Side-chain changes in a nanobody against an NTF2 fold immunity protein

Target, the NTF2 fold immunity protein of a Hymenobacter polymorphic toxin system: MRTKPGLQAVLLPDQATAVTVVEPLLFRIYGKDNIVRQRPYEAYLIDGFWYVSGTLPNGCDGGVFEIILNAKDSQVLQVTHGK

Starting nanobody (numbered sequentially, as is the target): DVQLVESGGGLVHPGGSLRLSCAASGRTFSIRVMGWFRQAPGKDREFVAAILRRSGITYYADSVQGRFTISRDNDKNSVYLQMNSLKPEDTAVYYCAAIARVRVGGEPVLRDYWGRGTQVTVSS

Folding the sequences together gives this model.
Amino acid sequence: MRTKPGLQAVLLPDQATAVTVVEPLLFRIYGKDNIVRQRPYEAYLIDGFWYVSGTLPNGCDGGVFEIILNAKDSQVLQVTHGK
Amino acid sequence: DVQLVESGGGLVHPGGSLRLSCAASGRTFSIRVMGWFRQAPGKDREFVAAILRRSGITYYADSVQGRFTISRDNDKNSVYLQMNSLKPEDTAVYYCAAIARVRVGGEPVLRDYWGRGTQVTVSS
């Protein structure tokens, strides 16, 4: 039984790669200035999927992007942005 | 911390239906995503479905698309998995999971939280 692929078989093996890969897509969909304002991004890997979101300063209540990608092949499962 | 408790598992014949529930408690306002994974004996845990807490947008594994529906009730801090047209290969322990933003050493970070699981058995 194969429990998981090696790191070399996974396109998005770490947080730095995941957060870098999402920007070109998000810039085109939601605008570069809008997305850059949401840095630093937060990312979390769960069972082979990256969840990445923008952030806003404390006390701000606005929309941020959220995107989910398959770590193995970089397939985008969903992208969304509040407000 | 976030605590997750699943319920609704059981034994059902092929073609039947079950509805799983997952109640979240604790710092539930910090939850960003909730969802379901499953693990059959001798197999790796696999993704089933997820729902974004604020937008309600959903995702499904290909193997359950069209048969399972994830939904939420934010007032009750709960998510549900309606499972229709069940097959023997759906037999597994189903786990509720969440991604939440918590503080570790004063730094906001994302963490996962898991329930203990509920057994679903689809058998003649």

All structures and outcomes described here were computed, and none was measured experimentally.

1. In the R32A+L52Y+R103H variant, the binder's predicted hold on the target was far weaker. No reliable pose emerged, and the starting nanobody remained the working design. Its CDR1 residue R32 had formed a salt bridge with target E42, hydrogen-bonded to S53 and rested against Y51, a combination beyond alanine's reach. Binder L52 had contacted target E66, while R103 had no steady partner.

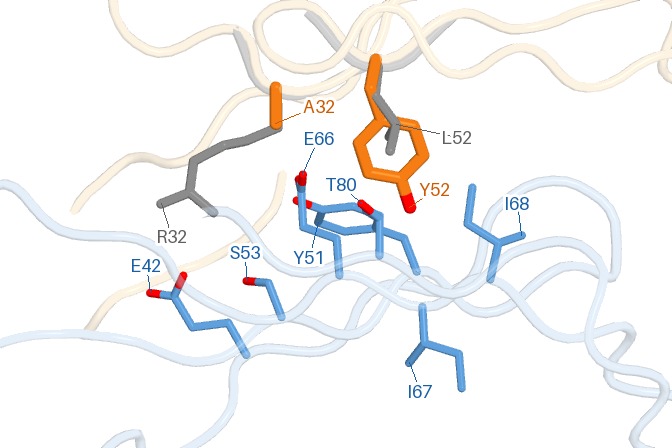
L52Y and R32A overlaid on the earlier pose near target E42, Y51, S53 and E66, with old side chains gray, new ones orange and target residues blue. The close-ups each come from a single predicted structure, whose polar contacts are dashed; the text counts only contacts that most of the models share.

2. With R32L+Y59R+R101Y, the binder was predicted to grip far worse, and the model could not place it confidently. Both arginines that had paired with target E42 were gone. A charge also replaced the CDR2 ring lying against target I68, L77 and Q78, probably a poor match for that largely nonpolar patch.

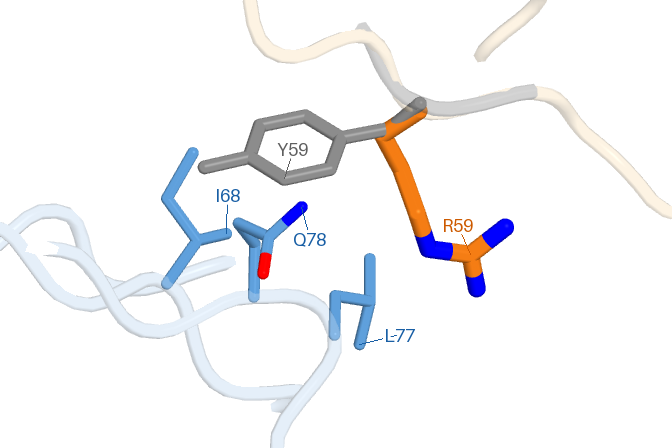
Y59R overlaid on the earlier pose beside target I68, L77 and Q78.

3. R32D+R103A+L110V greatly weakened the predicted interaction, leaving no dependable pose. Aspartate at binder position 32 would be expected to repel target E42. Valine also shortened the CDR3 side chain that had covered target E42, A43, Y44 and Y51.

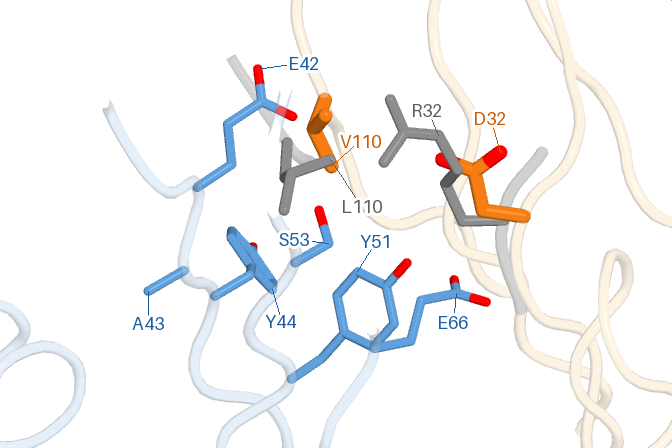
L110V and R32D overlaid on the earlier pose near target E42, A43, Y44 and Y51.

4. In the R32V+R54Y+Y59D candidate, the modelled hold was far weaker, and the pose was uncertain. Binder R54 had only grazed target D61 and G62. Likelier causes were the loss of R32's polar contacts and the introduction of a carboxylate beside hydrophobic target I68 and L77.

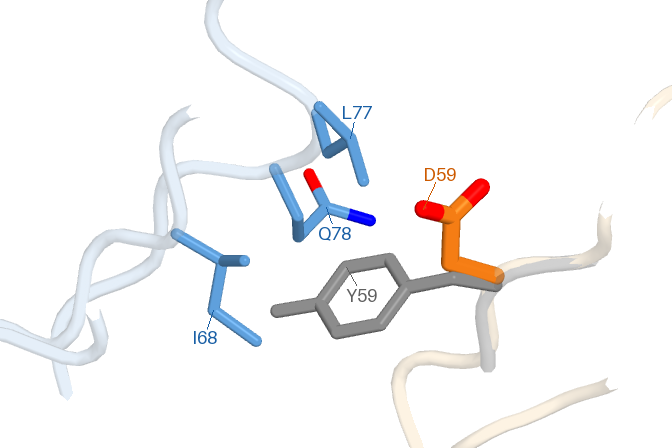
Y59D overlaid on the earlier pose beside target I68, L77 and Q78.

5. With V33A+L52F+D112G, the binder was predicted to grip far better, and this candidate became the working design. Where L52 had met only target E66, F52 spread across Y51, E66, I68, Q78 and T80, suggesting that a broad ring filled this strand surface better. Binder A33 still contacted target Y51. G112 gave up the aspartate's side-chain contacts with target Y44 and I46 but kept the backbone hydrogen bond to Y44. No change was tested alone.

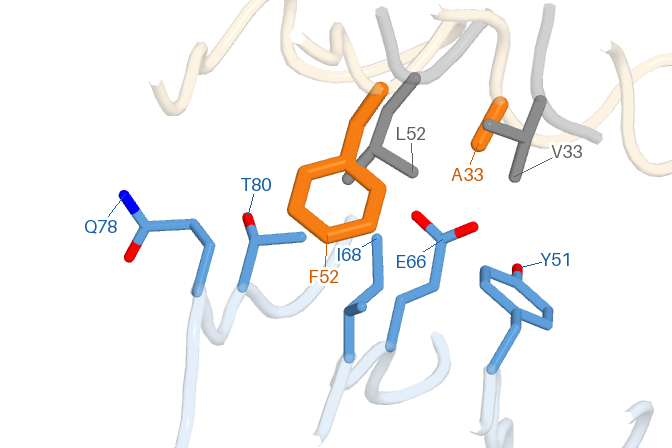
L52F and V33A with target Y51, E66, I68, Q78 and T80.

6. I57T+T58E+R111F weakened the predicted interaction and was not kept. Binder position 57 still lay against target Q78, position 58 retained its backbone hydrogen bond to Q78, and position 111 still only brushed target Y44. These contacts did not explain the decline.

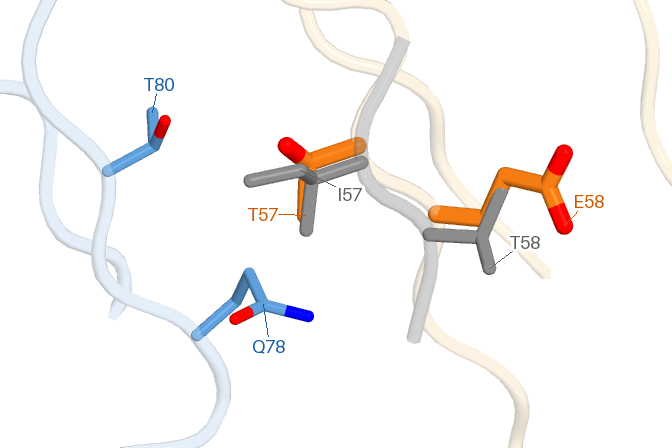
I57T and T58E with target Q78 and T80.

7. In the Y59L+A97W+G112N variant, the predicted hold was far weaker. The pose shifted, and binder position 59 moved from target L77 to F49. W97 pressed on target Y44 and I46, where alanine had just skimmed I46, and N112 hydrogen-bonded to Y44. In the binder framework, F47 gained contacts, but F37 lost target D47 and F49, and R45 lost its salt bridge to D47. The added CDR3 bulk may have displaced the nanobody.

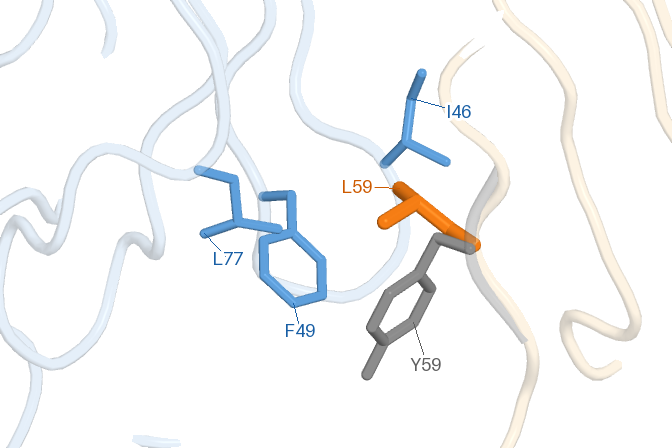
Y59L with target I46, F49 and L77, the old binder overlaid on the new pose.

8. With S55G+T58Y+R101K, the binder was predicted to grip worse. K101 preserved the salt bridge to target E42, and Y58 the backbone bond to Q78, which binder Y59 now also touched. G55 lost serine's faint contact with target T80 and may have loosened CDR2, but the contacts offered no clear cause.

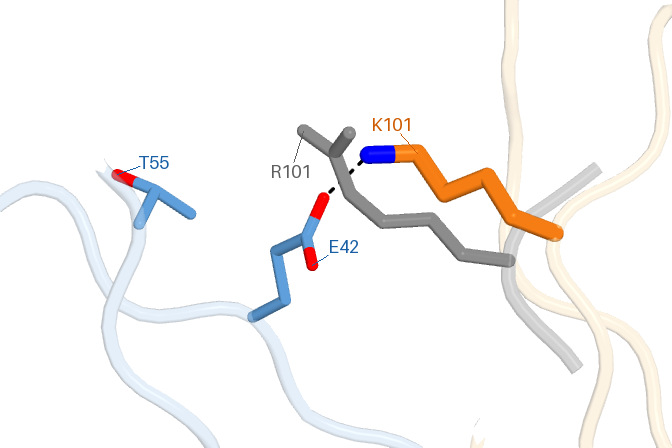
R101K with target E42 and T55.

9. Y59H+R101K+G112S greatly weakened the predicted interaction, and no trustworthy pose was found. K101 had still paired with target E42 in candidate 8, so suspicion fell more on the other changes. Histidine offered target L77 a smaller, more polar ring, and serine added a side chain where the binder backbone bonded to target Y44.

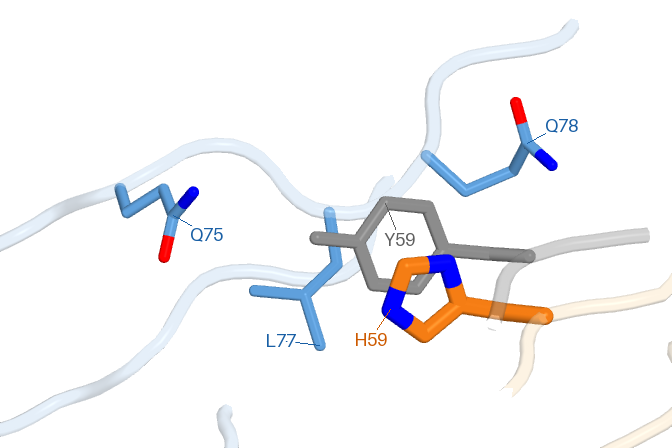
Y59H with target Q75, L77 and Q78.

10. In the Y59F+V104E+R111E candidate, the predicted hold was stronger, making it the working design. Y59 had been resting on target L77 alone, whereas F59 also reached I68 and Q78, perhaps settling more easily without the hydroxyl. Neither new glutamate made substantial contact. Elsewhere, binder R54 gained hydrogen bonds to target Y51 and S53 and a salt bridge to E66, while R101 stopped packing against target E42 but kept their salt bridge.

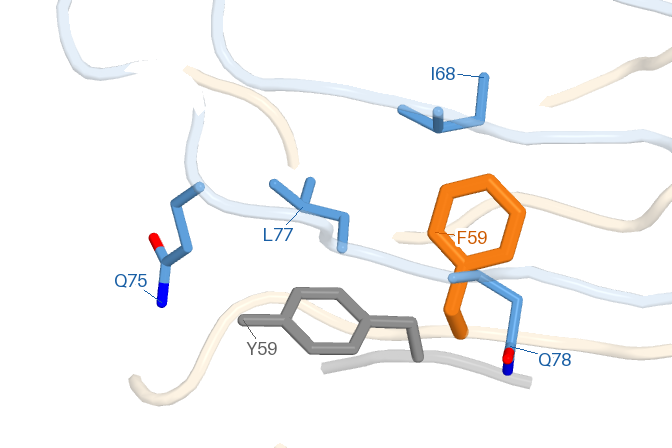
Y59F with target I68, Q75, L77 and Q78.

11. With R32D+S55I+L110Y, the binder was predicted to grip far worse and had no reliable pose. Aspartate again replaced a partner of target E42 with a like charge. Tyrosine may have been too large for leucine's place against target E42, A43, Y44 and Y51. Binder S55 had made only glancing contact with target E66 and T80.

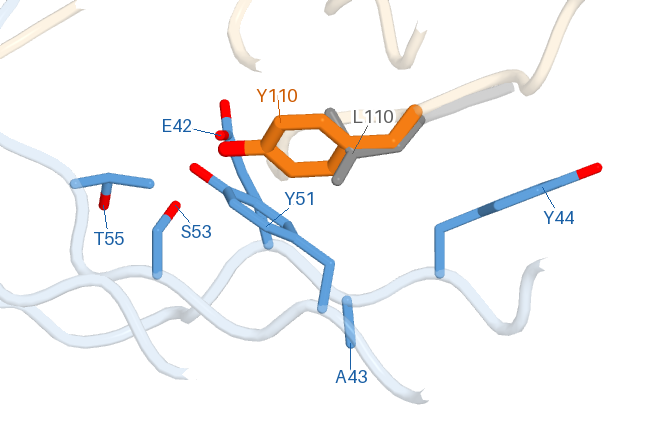
L110Y overlaid on the earlier pose near target E42, A43, Y44 and Y51.

12. F52S+A98L+P108V greatly weakened the predicted interaction, and the binder could not be placed with confidence. Serine probably left bare much of the surface that F52 had covered, including target Y51 and I68. The other changes enlarged a residue at the edge of target I46 and removed a proline that had lain against target P40, Y41 and E42.

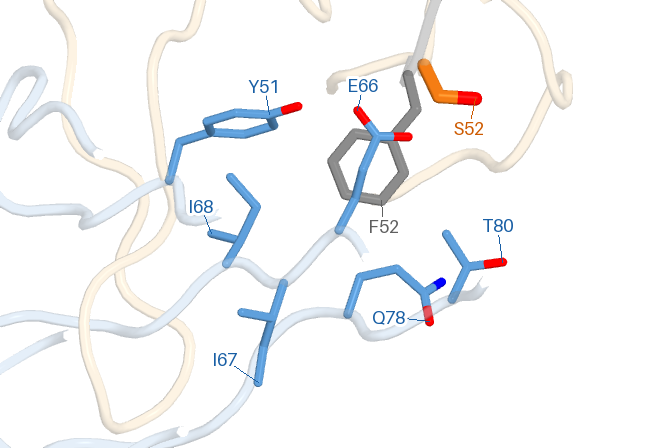
F52S overlaid on the earlier pose near target Y51, E66, I68, Q78 and T80.

13. In the F52Y+S55K+F59H variant, the modelled hold was far weaker. The binder adopted a different pose, with Y52 against target Y44 and I46 and hydrogen-bonded to Y51. H59 moved to target F49, and K55, like serine, only grazed target E66 and T80. Both rings had left target I68 and Q78, suggesting that this patch suited less polar aromatics.

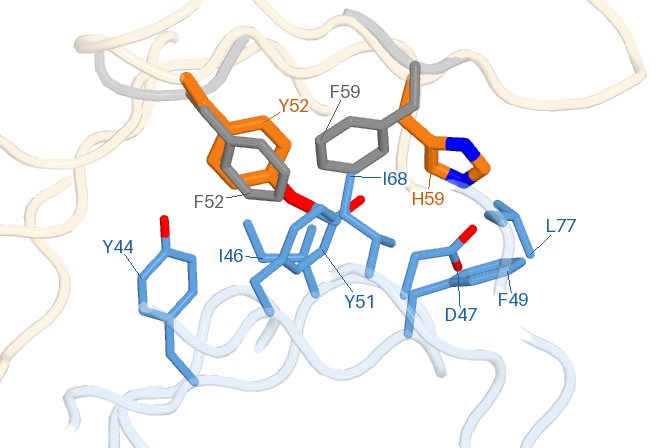
F52Y and F59H with target Y44, I46, F49, Y51, I68 and L77, the old binder overlaid on the new pose.

14. With R54Y+F59Y+R101Q, the binder was predicted to grip far worse, with no dependable pose. The changes removed the arginines that formed salt bridges with target E66 and E42. Tyrosine at binder position 59 had supported a pose in earlier working designs, so it seemed unlikely to be the sole cause.

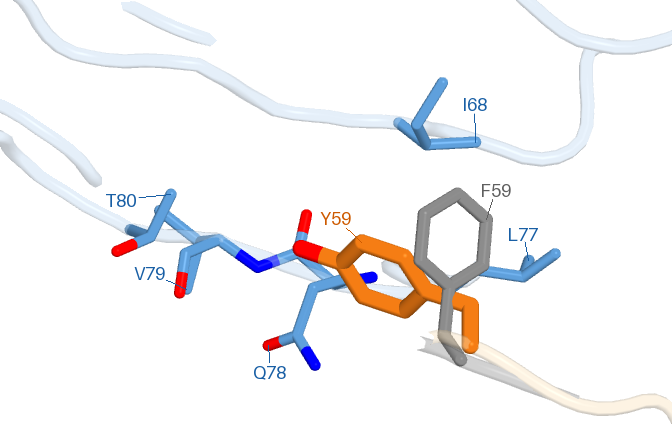
F59Y overlaid on the earlier pose beside target I68, L77 and Q78.

15. I57R+T58S+L110I greatly weakened the predicted interaction. R57 only skimmed target Q78 and T80, where isoleucine had packed, and S58 lacked the backbone bond to Q78. I110 kept target E42 and Y44 but lost A43 and Y51, possibly because isoleucine branches nearer the backbone. Binder F37, F47 and R54 also lost contacts with target F49, L77 and Y51, respectively.

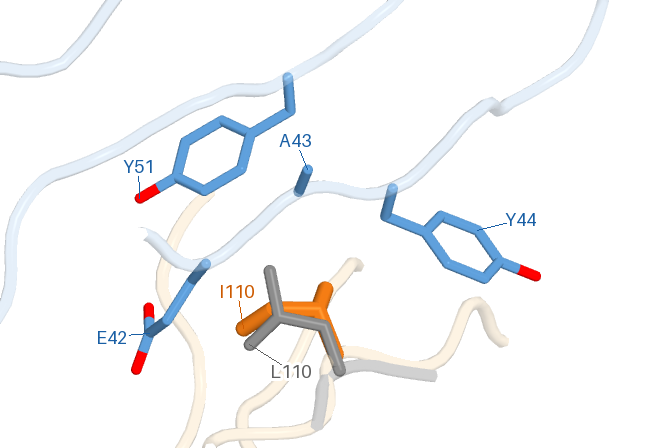
L110I with target E42, A43, Y44 and Y51.

16. In the R54W+S55T+P108F candidate, the predicted hold was stronger, and it became the working design. T55 both hydrogen-bonded to and packed against target T80, which serine had scarcely reached, as might be expected from a hydroxyl with an added methyl. However, W54 had no steady contact in place of arginine's polar bonds, and F108 only brushed target E42, losing P40 and Y41. Binder R45 and R101 gained packing against target D47 and E42, respectively, while R32 lost its E42 salt bridge and I99 its contact with target Y44. With so many losses, the contacts explained the improvement only in part.

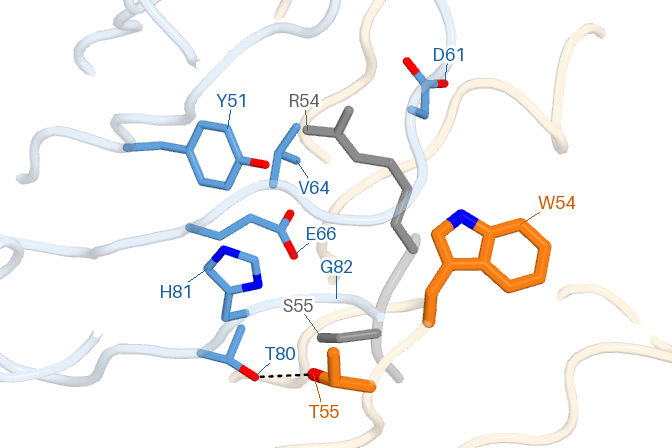
R54W and S55T with target Y51, E66, T80 and H81.

Candidate 16 was the best overall, with a confidently modelled interface and far stronger predicted binding than the start. It carried V33A+L52F+R54W+S55T+Y59F+V104E+P108F+R111E+D112G.

Final sequence: DVQLVESGGGLVHPGGSLRLSCAASGRTFSIRAMGWFRQAPGKDREFVAAIFRWTGITFYADSVQGRFTISRDNDKNSVYLQMNSLKPEDTAVYYCAAIARVREGGEFVLEGYWGRGTQVTVSS

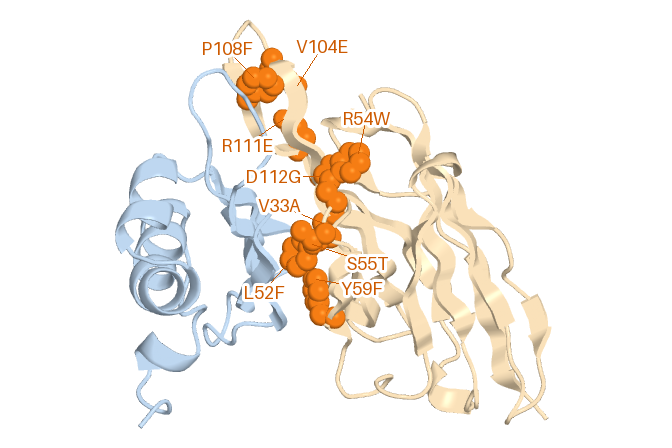
The final complex, with the target pale blue, the binder pale orange and side chains differing from the start as orange spheres.

Because changes always came in groups, preferences at single positions remain inferences. The predictions favored phenylalanine at binder positions 52 and 59, covering target Y51, E66, I68, L77, Q78 and T80. Beside these rings, they favored T55 and I57 against target T80 and a backbone bond from T58 to target Q78. Target E42 was best served by a positive partner, R101, with L110 spanning E42, A43, Y44 and Y51 and G112 bonding to Y44 through its backbone. Binder I99 and framework F37, F47 and W114 covered the hydrophobic target residues I46 and F49, and R45 paired with target D47.

The predictions disfavored candidates with more polar residues than phenylalanine at binder position 52, charged residues, histidine or leucine at 59, substitutes for L110, or added bulk at 97 and 98. They also favored keeping R32 against target Y51: its salt bridge was absent from the final model, yet every candidate that replaced it lacked a reliable pose.